Interviewer: The target is a 4,5-dioxygenase from a Rhodospirillaceae bacterium.

Target sequence: MTDHDPTSISEFHAHIYFEGAMARDHAYALRAALLSDFGGTPGGIREEPGGPHPLPDILVHIPVDRFADAVPYLMLNRAGLSILVHPETGSPVADHTENALWLGAPLAIDVEFLKAFEKRAAQRTA

Starting minibinder: GSILLEYFLEAREYYINNEVEKFGDVFDKIVEYLDSKGKSLSDSQLIDLIYNKDLSKVIELVKKVQ

Modelled complex:
């Protein structure tokens, strides 16, 4: 069995989940720090649950070469927020499940949503 | 009325309401429409546009591909 190749990772995603006004303020502060200090670029901001995500969240894209300083920053400064860090490999189901790195309490990702979407995406490219 | 803007608004609704089959259907229409205009965005880029509370980037894209 051949190992999966880590150079297939094009970037990392950090989903910063929040619930309530104080958590939201902290999530935005983490976003600002990732953008200003850790080479992050903005993804979407959702003020409510949707798609596979069970809570509101902020997405930040993290360059591969900044994983080693961005993730420790999040580990130490998440202030109780749950954060999903996952690679982007082209396999959304795997990236949100077996390839996922949870900081804090894992949340219930809607994997069936991801499976259905991934199946449709594969048929577009076939 | 832009058909592309309508597709994005439907996609947001289906995404928020977790209607995965309807989301997939309209997502495919967005991809097909953009392809017909010679525009290609990754699934991740499109999810970011649908996902974001701020519609200004969607409206900008719609104007750009007119």
């Amino acid at each position: 069995m051949t190992d999966h190749d880590p150079t297939s990772i094009s970037e990392f995603h950090a989903h910063i989940y929040f619930e309530g006004a104080m958590a939201r303020d902290h999530a935005y502060a983490l976003r600002a720090a990732l953008l200003s200090d850790f080479g992050g670029t903005p993804g979407g901001i959702r003020e409510e649950p949707g798609g596979p995500h069970p809570l509101p969240d902020i997405l930040v894209h993290i360059p591969v070469d900044r994983f080693a300083d961005a993730v420790p920053y999040l580990m130490l400064n998440r202030a109780g927020l749950s954060i999903l860090v996952h690679p982007e490999t082209g396999s959304p189901v795997a990236d949100h499940t077996e390839n996922a790195l949870w900081l804090g309490a894992p949340l219930a990702i809607d994997v069936e949503f991801l499976k259905a979407f991934e199946k449709r995406a594969a048929q577009r490219t076939a | 009325g832009s058909i592309l803007l309508e597709y994005f608004l439907e996609a947001r609704e289906y995404y928020i309401n977790n209607e995965v089959e309807k989301f997939g259907d309209v997502f495919d229409k967005i991809v097909e429409y953009l392809d017909s205009k010679g525009k290609s965005l990754s699934d991740s880029q499109l999810i970011d546009l649908i996902y974001n509370k701020d519609l200004s980037k969607v409206i900008e894209l719609v104007k750009k591909v007119q």

Designer: All the structures and binding outcomes here are computed predictions, with no measurements behind them.

Interviewer: What happens to binding when the binder gets Ile16Thr/Lys53Pro?

Designer: It likely goes up, and both mutations carry forward. Thr16, in the first helix, rests against the target's Glu48 as isoleucine does. Loop residue Lys53 has a salt bridge to the target's Glu47 and hydrogen bonds to its Tyr28 and Ile45, but sits near the like charge of its Arg24. Proline trades all that for packing against Ile45.

Elsewhere, the binder's Asn18, Asp48 and Tyr51 gain hydrogen bonds to the target backbone at Gly51, Gly44 and Ile45, respectively. Asn18 lets go of the target's Asp110, and Tyr51 of its His53 and Asp57. Less repulsion and better backbone pairing may explain the gain, but neither mutation can take the credit alone.

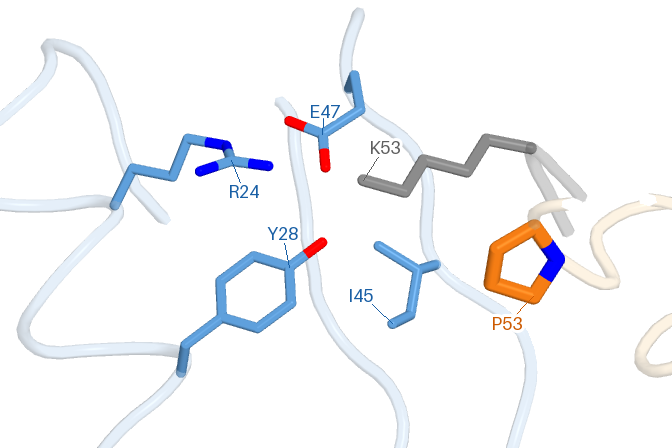
Lys53Pro, with the old side chain in gray, the new one in orange, and target residues Arg24, Tyr28, Ile45 and Glu47 in blue. In every panel, a dashed line is a polar contact in that particular model; some don't hold up in repeat predictions, and the text doesn't count them.

Interviewer: Can I add Thr16Ile/Tyr51Leu without worrying about losing binding?

Designer: No, binding likely drops. Ile16 only grazes the target's Pro49 and Gly50, where threonine meets Glu48. In the third helix, Leu51 still lies against the target's Gly44 and Arg46 but loses tyrosine's packing and backbone hydrogen bond with Ile45. Either change could be responsible, and neither is kept.

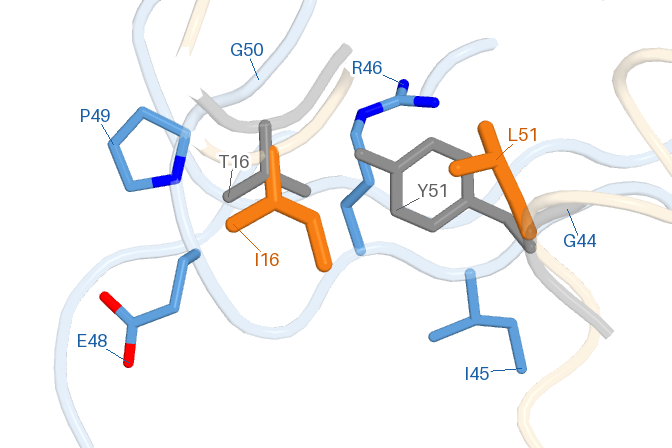
Thr16Ile/Tyr51Leu with target residues Gly44, Ile45, Arg46, Glu48, Pro49 and Gly50.

Interviewer: Does binding get worse or better with Phe27Asp?

Designer: Far worse, most likely. Phe27, in the binder's second helix, lies against Phe117 and Arg124 on a target helix. With aspartate, the binder can't be placed reliably, so there are no new contacts to interpret. Presumably a short, charged side chain can't replace the ring's broad nonpolar surface, even with an arginine nearby.

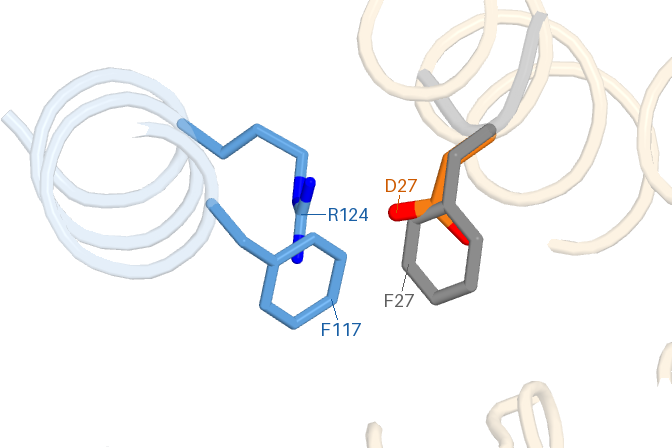
Phe27Asp laid onto the earlier design's pose, with the target's Phe117 and Arg124.

Interviewer: What does Val31Thr do to binding?

Designer: It likely weakens it. Val31, a turn further along the second helix, leans on the target's Arg124, while threonine hardly reaches it. The two are similar in shape, but threonine swaps a methyl for a hydroxyl, which probably suits the hydrocarbon part of the arginine less well.

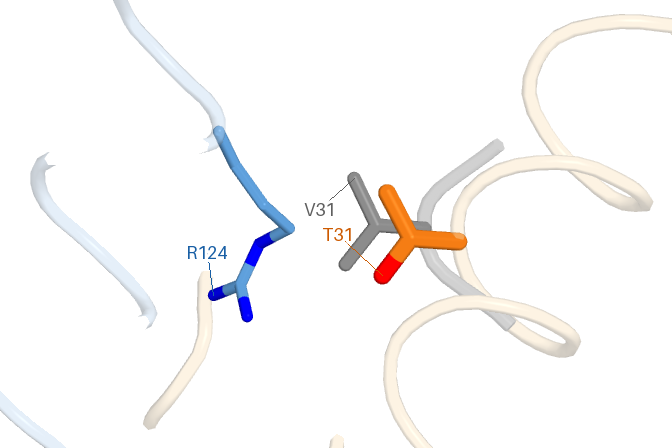
Val31Thr beside the target's Arg124.

Interviewer: Can I order Tyr51Phe without giving up binding?

Designer: Yes, binding should improve, and this becomes the best design so far. Phe51 keeps the packing against the target's Gly44 and Arg46 and the backbone hydrogen bond to Ile45, though it no longer packs against Ile45. The binder's Tyr15 also picks up the target's His53. The hydroxyl seems dispensable, and removing it may spare the cost of partly burying a polar group.

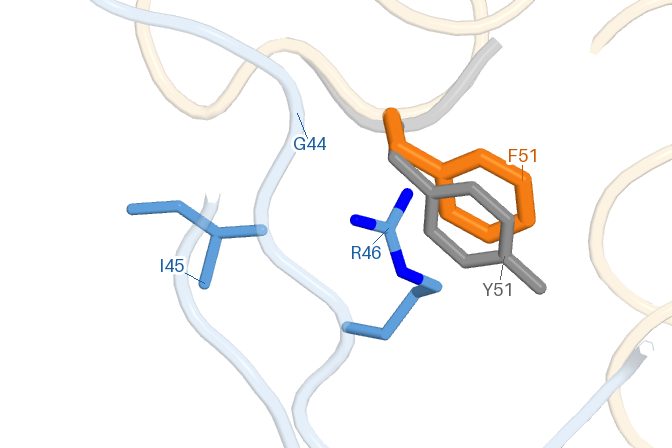
Tyr51Phe with target residues Gly44, Ile45 and Arg46.

Interviewer: Is binding better or worse with Asp43Ser?

Designer: Worse, most likely, so aspartate stays. Asp43, in the third helix, touches the target's Phe117 and forms a salt bridge with its Arg124. Serine keeps the Phe117 contact but has no charge to offer the arginine, which is the probable cost.

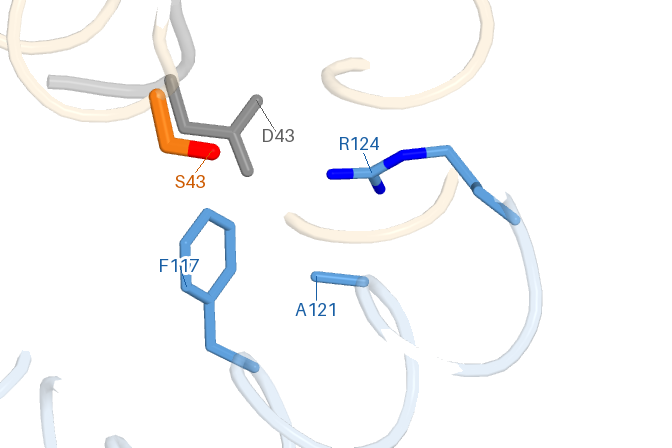
Asp43Ser with target residues Phe117, Ala121 and Arg124.

Interviewer: What happens to binding in the Tyr15Ala candidate?

Designer: It likely goes up, and Ala15 joins the best design so far. Tyr15, in the first helix, spreads across the target's Arg46, its loop from Gly50 to His53, and its Phe113. Alanine retains only the backbone hydrogen bond to the target's Gly51. The contacts don't explain why losing that packing helps. Perhaps the large ring fits awkwardly there, but that is a guess.

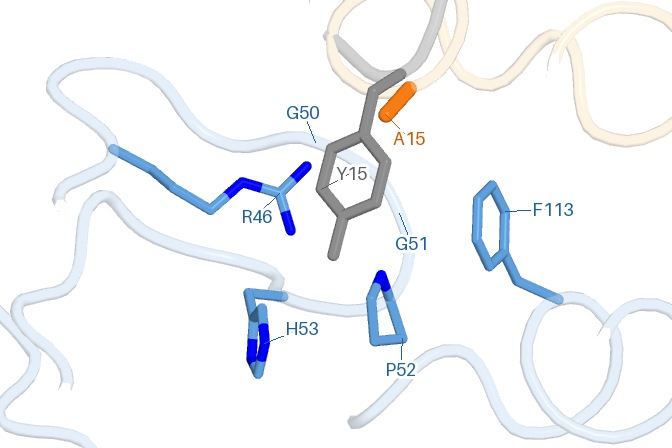
Tyr15Ala with target residues Arg46, Gly50, Gly51, Pro52, His53 and Phe113.

Interviewer: Can I make Asn18Gln/Val26Thr without losing binding?

Designer: No, binding likely drops. In the loop after the first helix, Gln18 keeps asparagine's hydrogen bond to the target's Gly51 backbone, adds packing there, and bonds to the target's Asp110. Binder position 26 has no lasting target contact as either residue. So the contacts don't account for the drop. Glutamine may cost more to hold still, or threonine may unsettle the second helix.

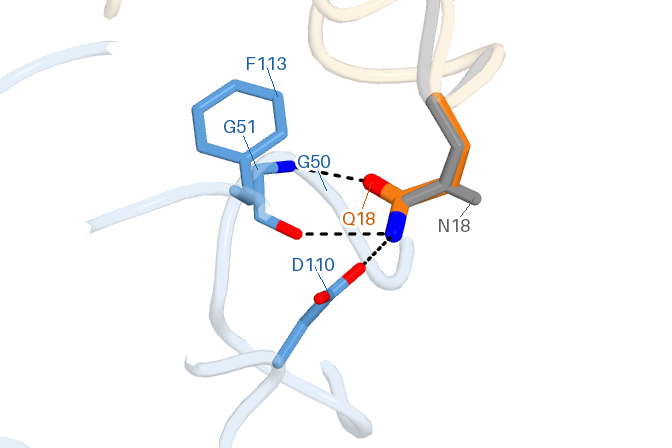
Asn18Gln with target residues Gly50, Gly51, Asp110 and Phe113.

Interviewer: Which way does binding go with Asp48Gly, worse or better?

Designer: Much worse, most likely. From the third helix, Asp48 sits against the target's Gly43 and hydrogen bonds to its Gly44 backbone and His61, all in strands. The glycine candidate has no trustworthy bound arrangement. Glycine removes the side chain and also tends to loosen helices, and both effects could contribute.

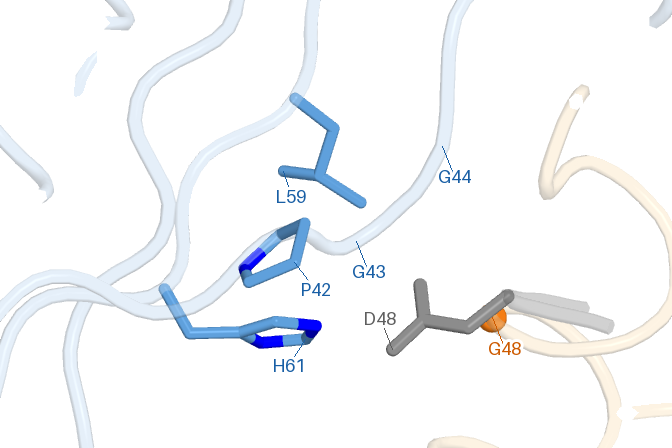
Asp48Gly with target residues Pro42, Gly43, Gly44, Leu59 and His61.

Interviewer: What happens to binding with Gln66Asp?

Designer: It likely stays put. This is the binder's last residue, and neither side chain makes sustained contact with the target, so the added charge presumably has little to act on. Gln66 stays.

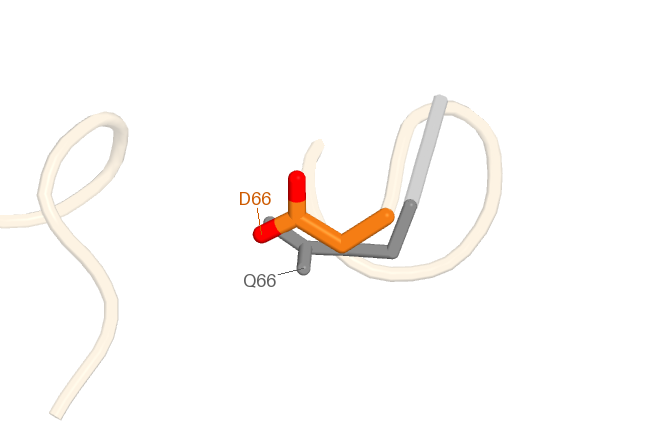
Gln66Asp, with no target residue close enough to be drawn.

Interviewer: Is Asp25Asn safe to order, as far as binding goes?

Designer: Yes, binding should hold steady. Asp25, in the second helix, forms a salt bridge with the target's Arg120, and asparagine replaces it with a hydrogen bond. A neutral polar partner appears to be enough here, but with no clear gain the design keeps aspartate.

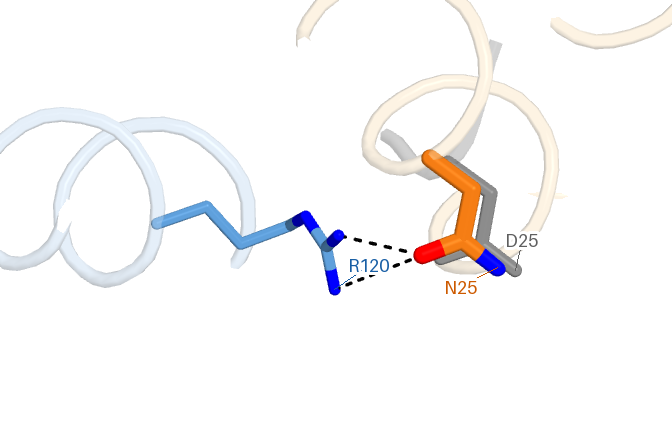
Asp25Asn beside the target's Arg120.

Interviewer: Does Phe23Met make binding worse or better?

Designer: Worse by a wide margin, most likely. Phe23, also in the second helix, nestles against the target's Phe113 and Phe117. With methionine, the prediction gives no dependable placement of the binder. Methionine is hydrophobic too, so I infer that this aromatic patch needs the flat, rigid shape of a ring as well.

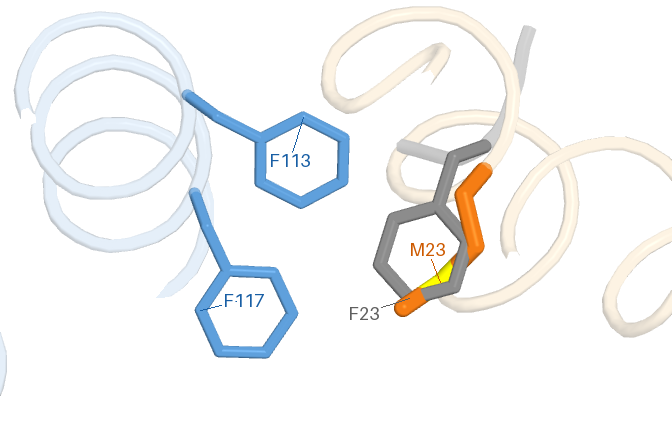
Phe23Met laid onto the earlier design's pose, with the target's Phe113 and Phe117.

Interviewer: How does binding respond to Asn18Gln/Phe27Tyr?

Designer: It likely goes down. Gln18 again keeps the hydrogen bond to the target's Gly51 and adds packing there, while Tyr27 meets the target's Phe117 and Arg124 just as phenylalanine does. No lost contact explains it. Both candidates containing Gln18 fare worse, which casts suspicion on it, though neither isolates it.

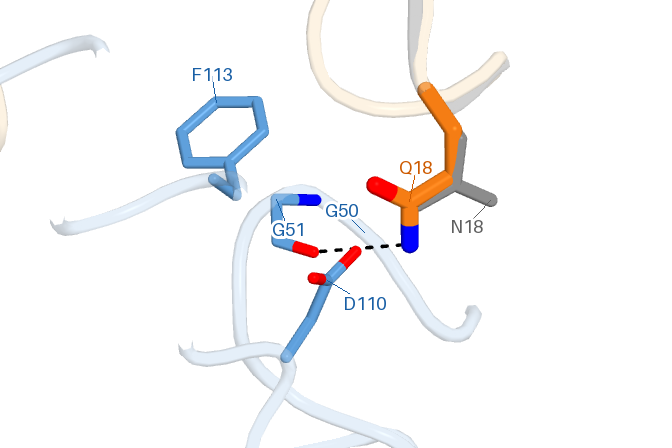
Asn18Gln near the target's Gly50, Gly51, Asp110 and Phe113.

Interviewer: Can I use Ser44Thr without sacrificing binding?

Designer: Yes, binding should be about the same. Ser44, in the third helix, only brushes the target's His13 and His61. Threonine also skims its Glu11 and Glu88, but such glancing contacts seem too light to matter. Serine stays.

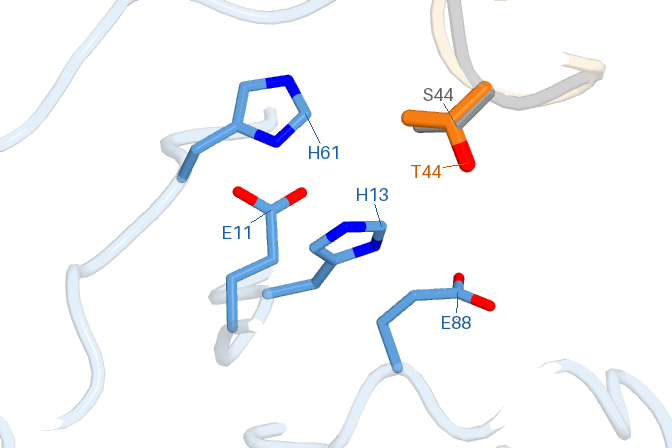
Ser44Thr with target residues Glu11, His13, His61 and Glu88.

Interviewer: Is Asp28Val better or worse for binding?

Designer: Worse, most likely. Asp28, in the second helix, forms salt bridges with the target's Arg120 and Arg124. Valine touches both but can't pair with their charges. The binder's Phe27 also loses the target's Arg124, and the binder's Asp43 and Ile47 come away from Phe117. The carboxylate may therefore help seat the surrounding surface.

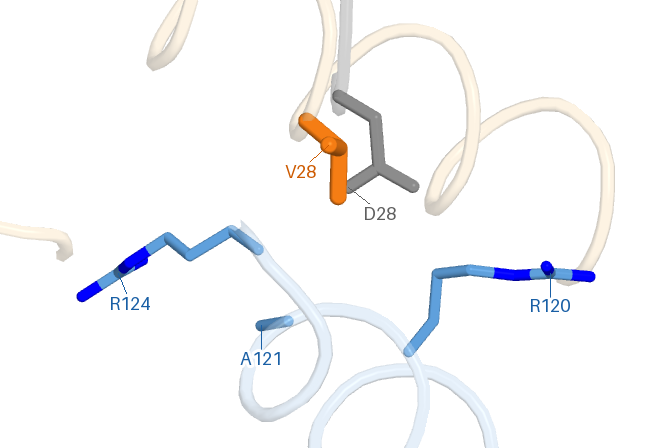
Asp28Val with target residues Arg120, Ala121 and Arg124.

Interviewer: What happens to binding in the Pro53Ile candidate?

Designer: It likely stays where it is, and proline is retained. Isoleucine keeps proline's contact with the target's Ile45 and adds one with Glu47. This suggests that the loop doesn't depend on proline's rigidity, and that another nonpolar residue can serve.

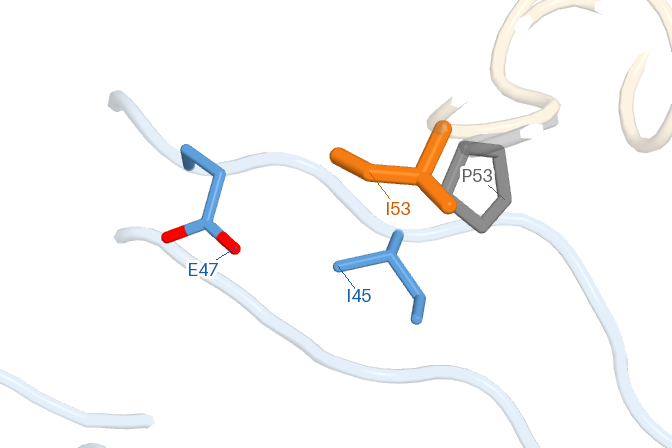
Pro53Ile with target residues Ile45 and Glu47.

Interviewer: With Ala15 now in place, can I order Asp43Ser without losing binding?

Designer: No, binding likely drops again. Serine still touches the target's Phe117 but gives up the salt bridge to Arg124, and this time the binder's Ile47 loses Phe117 as well. The same result in both backgrounds strengthens the case for a negative charge here.

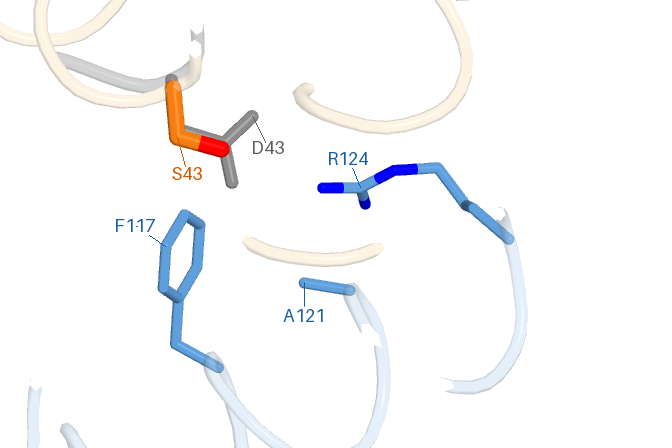
Asp43Ser near the target's Phe117, Ala121 and Arg124.

Interviewer: Does binding get worse or better with Phe27Tyr/Ser44Thr?

Designer: Most likely neither, and the pair isn't adopted. Tyr27 preserves the packing against the target's Phe117 and Arg124, and Thr44 makes the same faint contacts as before. The binder's Ile47 loses Phe117 at no evident cost. Since Ser44Thr alone is about neutral, tyrosine seems tolerated at 27, which points further toward Gln18 as the trouble in Asn18Gln/Phe27Tyr.

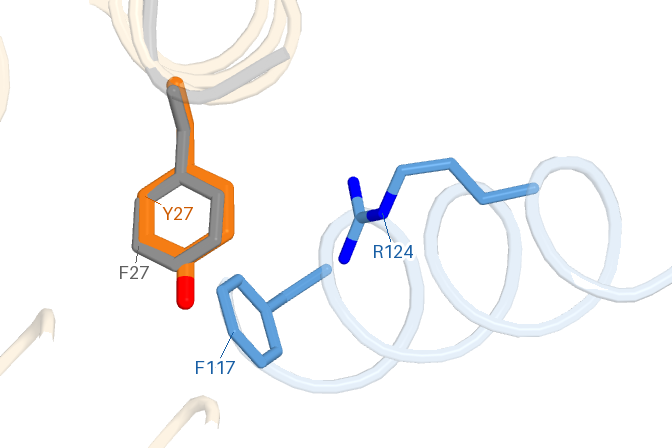
Phe27Tyr with target residues Phe117 and Arg124.

Interviewer: What does Asp48Asn do to binding?

Designer: It likely lowers it, so aspartate stays. Asparagine keeps the contact with the target's Gly43 and the hydrogen bond to His61, but loses the bond to the Gly44 backbone. The binder's Ile47 also leaves the target's Phe117. An amide replaces one accepting oxygen with a donor group, so it may do only part of aspartate's job, which fits a milder predicted loss than with glycine.

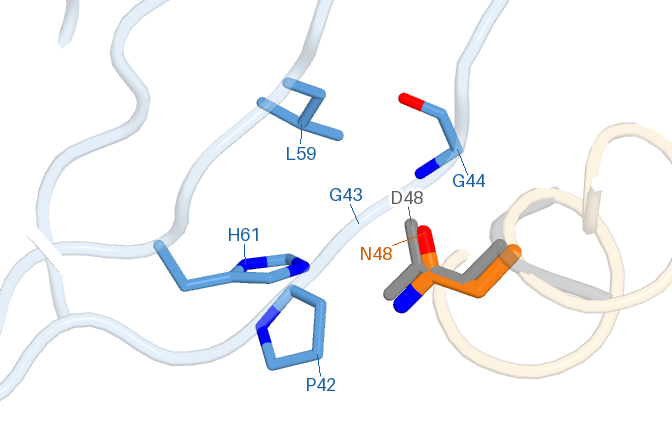
Asp48Asn with target residues Pro42, Gly43, Gly44, Leu59 and His61.

Interviewer: Which design comes out best overall?

Designer: The one carrying Tyr15Ala/Ile16Thr/Tyr51Phe/Lys53Pro. It is predicted to bind far better than the starting design, and its interface is modelled with confidence.

Final sequence: GSILLEYFLEAREYATNNEVEKFGDVFDKIVEYLDSKGKSLSDSQLIDLIFNPDLSKVIELVKKVQ

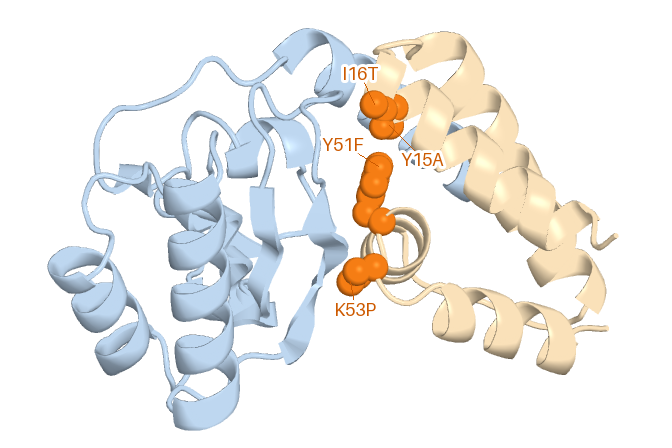
The whole final complex, with the target in pale blue, the binder in pale orange, and the side chains that differ from the start as orange spheres.

Interviewer: So what does this target want from a binder?

Designer: Along the target helix bearing Phe113, Phe117, Arg120 and Arg124, the predictions favor aromatic rings bordered by acidic side chains. On the binder, that means phenylalanine at 23, phenylalanine or probably tyrosine at 27, nonpolar valine at 31, and aspartates at 28 and 43 to pair with the arginines. Position 25 can manage with a neutral hydrogen bond.

Along the target's stretch from Gly43 to Gly51, they favor hydrogen bonds to the backbone. The binder does best with aspartate at 48, which also reaches the target's His61, phenylalanine at 51, small alanine at 15, and probably asparagine at 18. Thr16 and Pro53 are favored as a pair, with isoleucine serving about as well at 53.

The largest predicted losses come from Phe23Met, Phe27Asp and Asp48Gly, so avoid those above all, and avoid removing the charge at 28, 43 or 48. Changes at the binder's peripheral positions 44 and 66 make little computed difference. Extra contacts alone are a poor guide: at position 15, the predictions prefer the side chain that touches less of the target.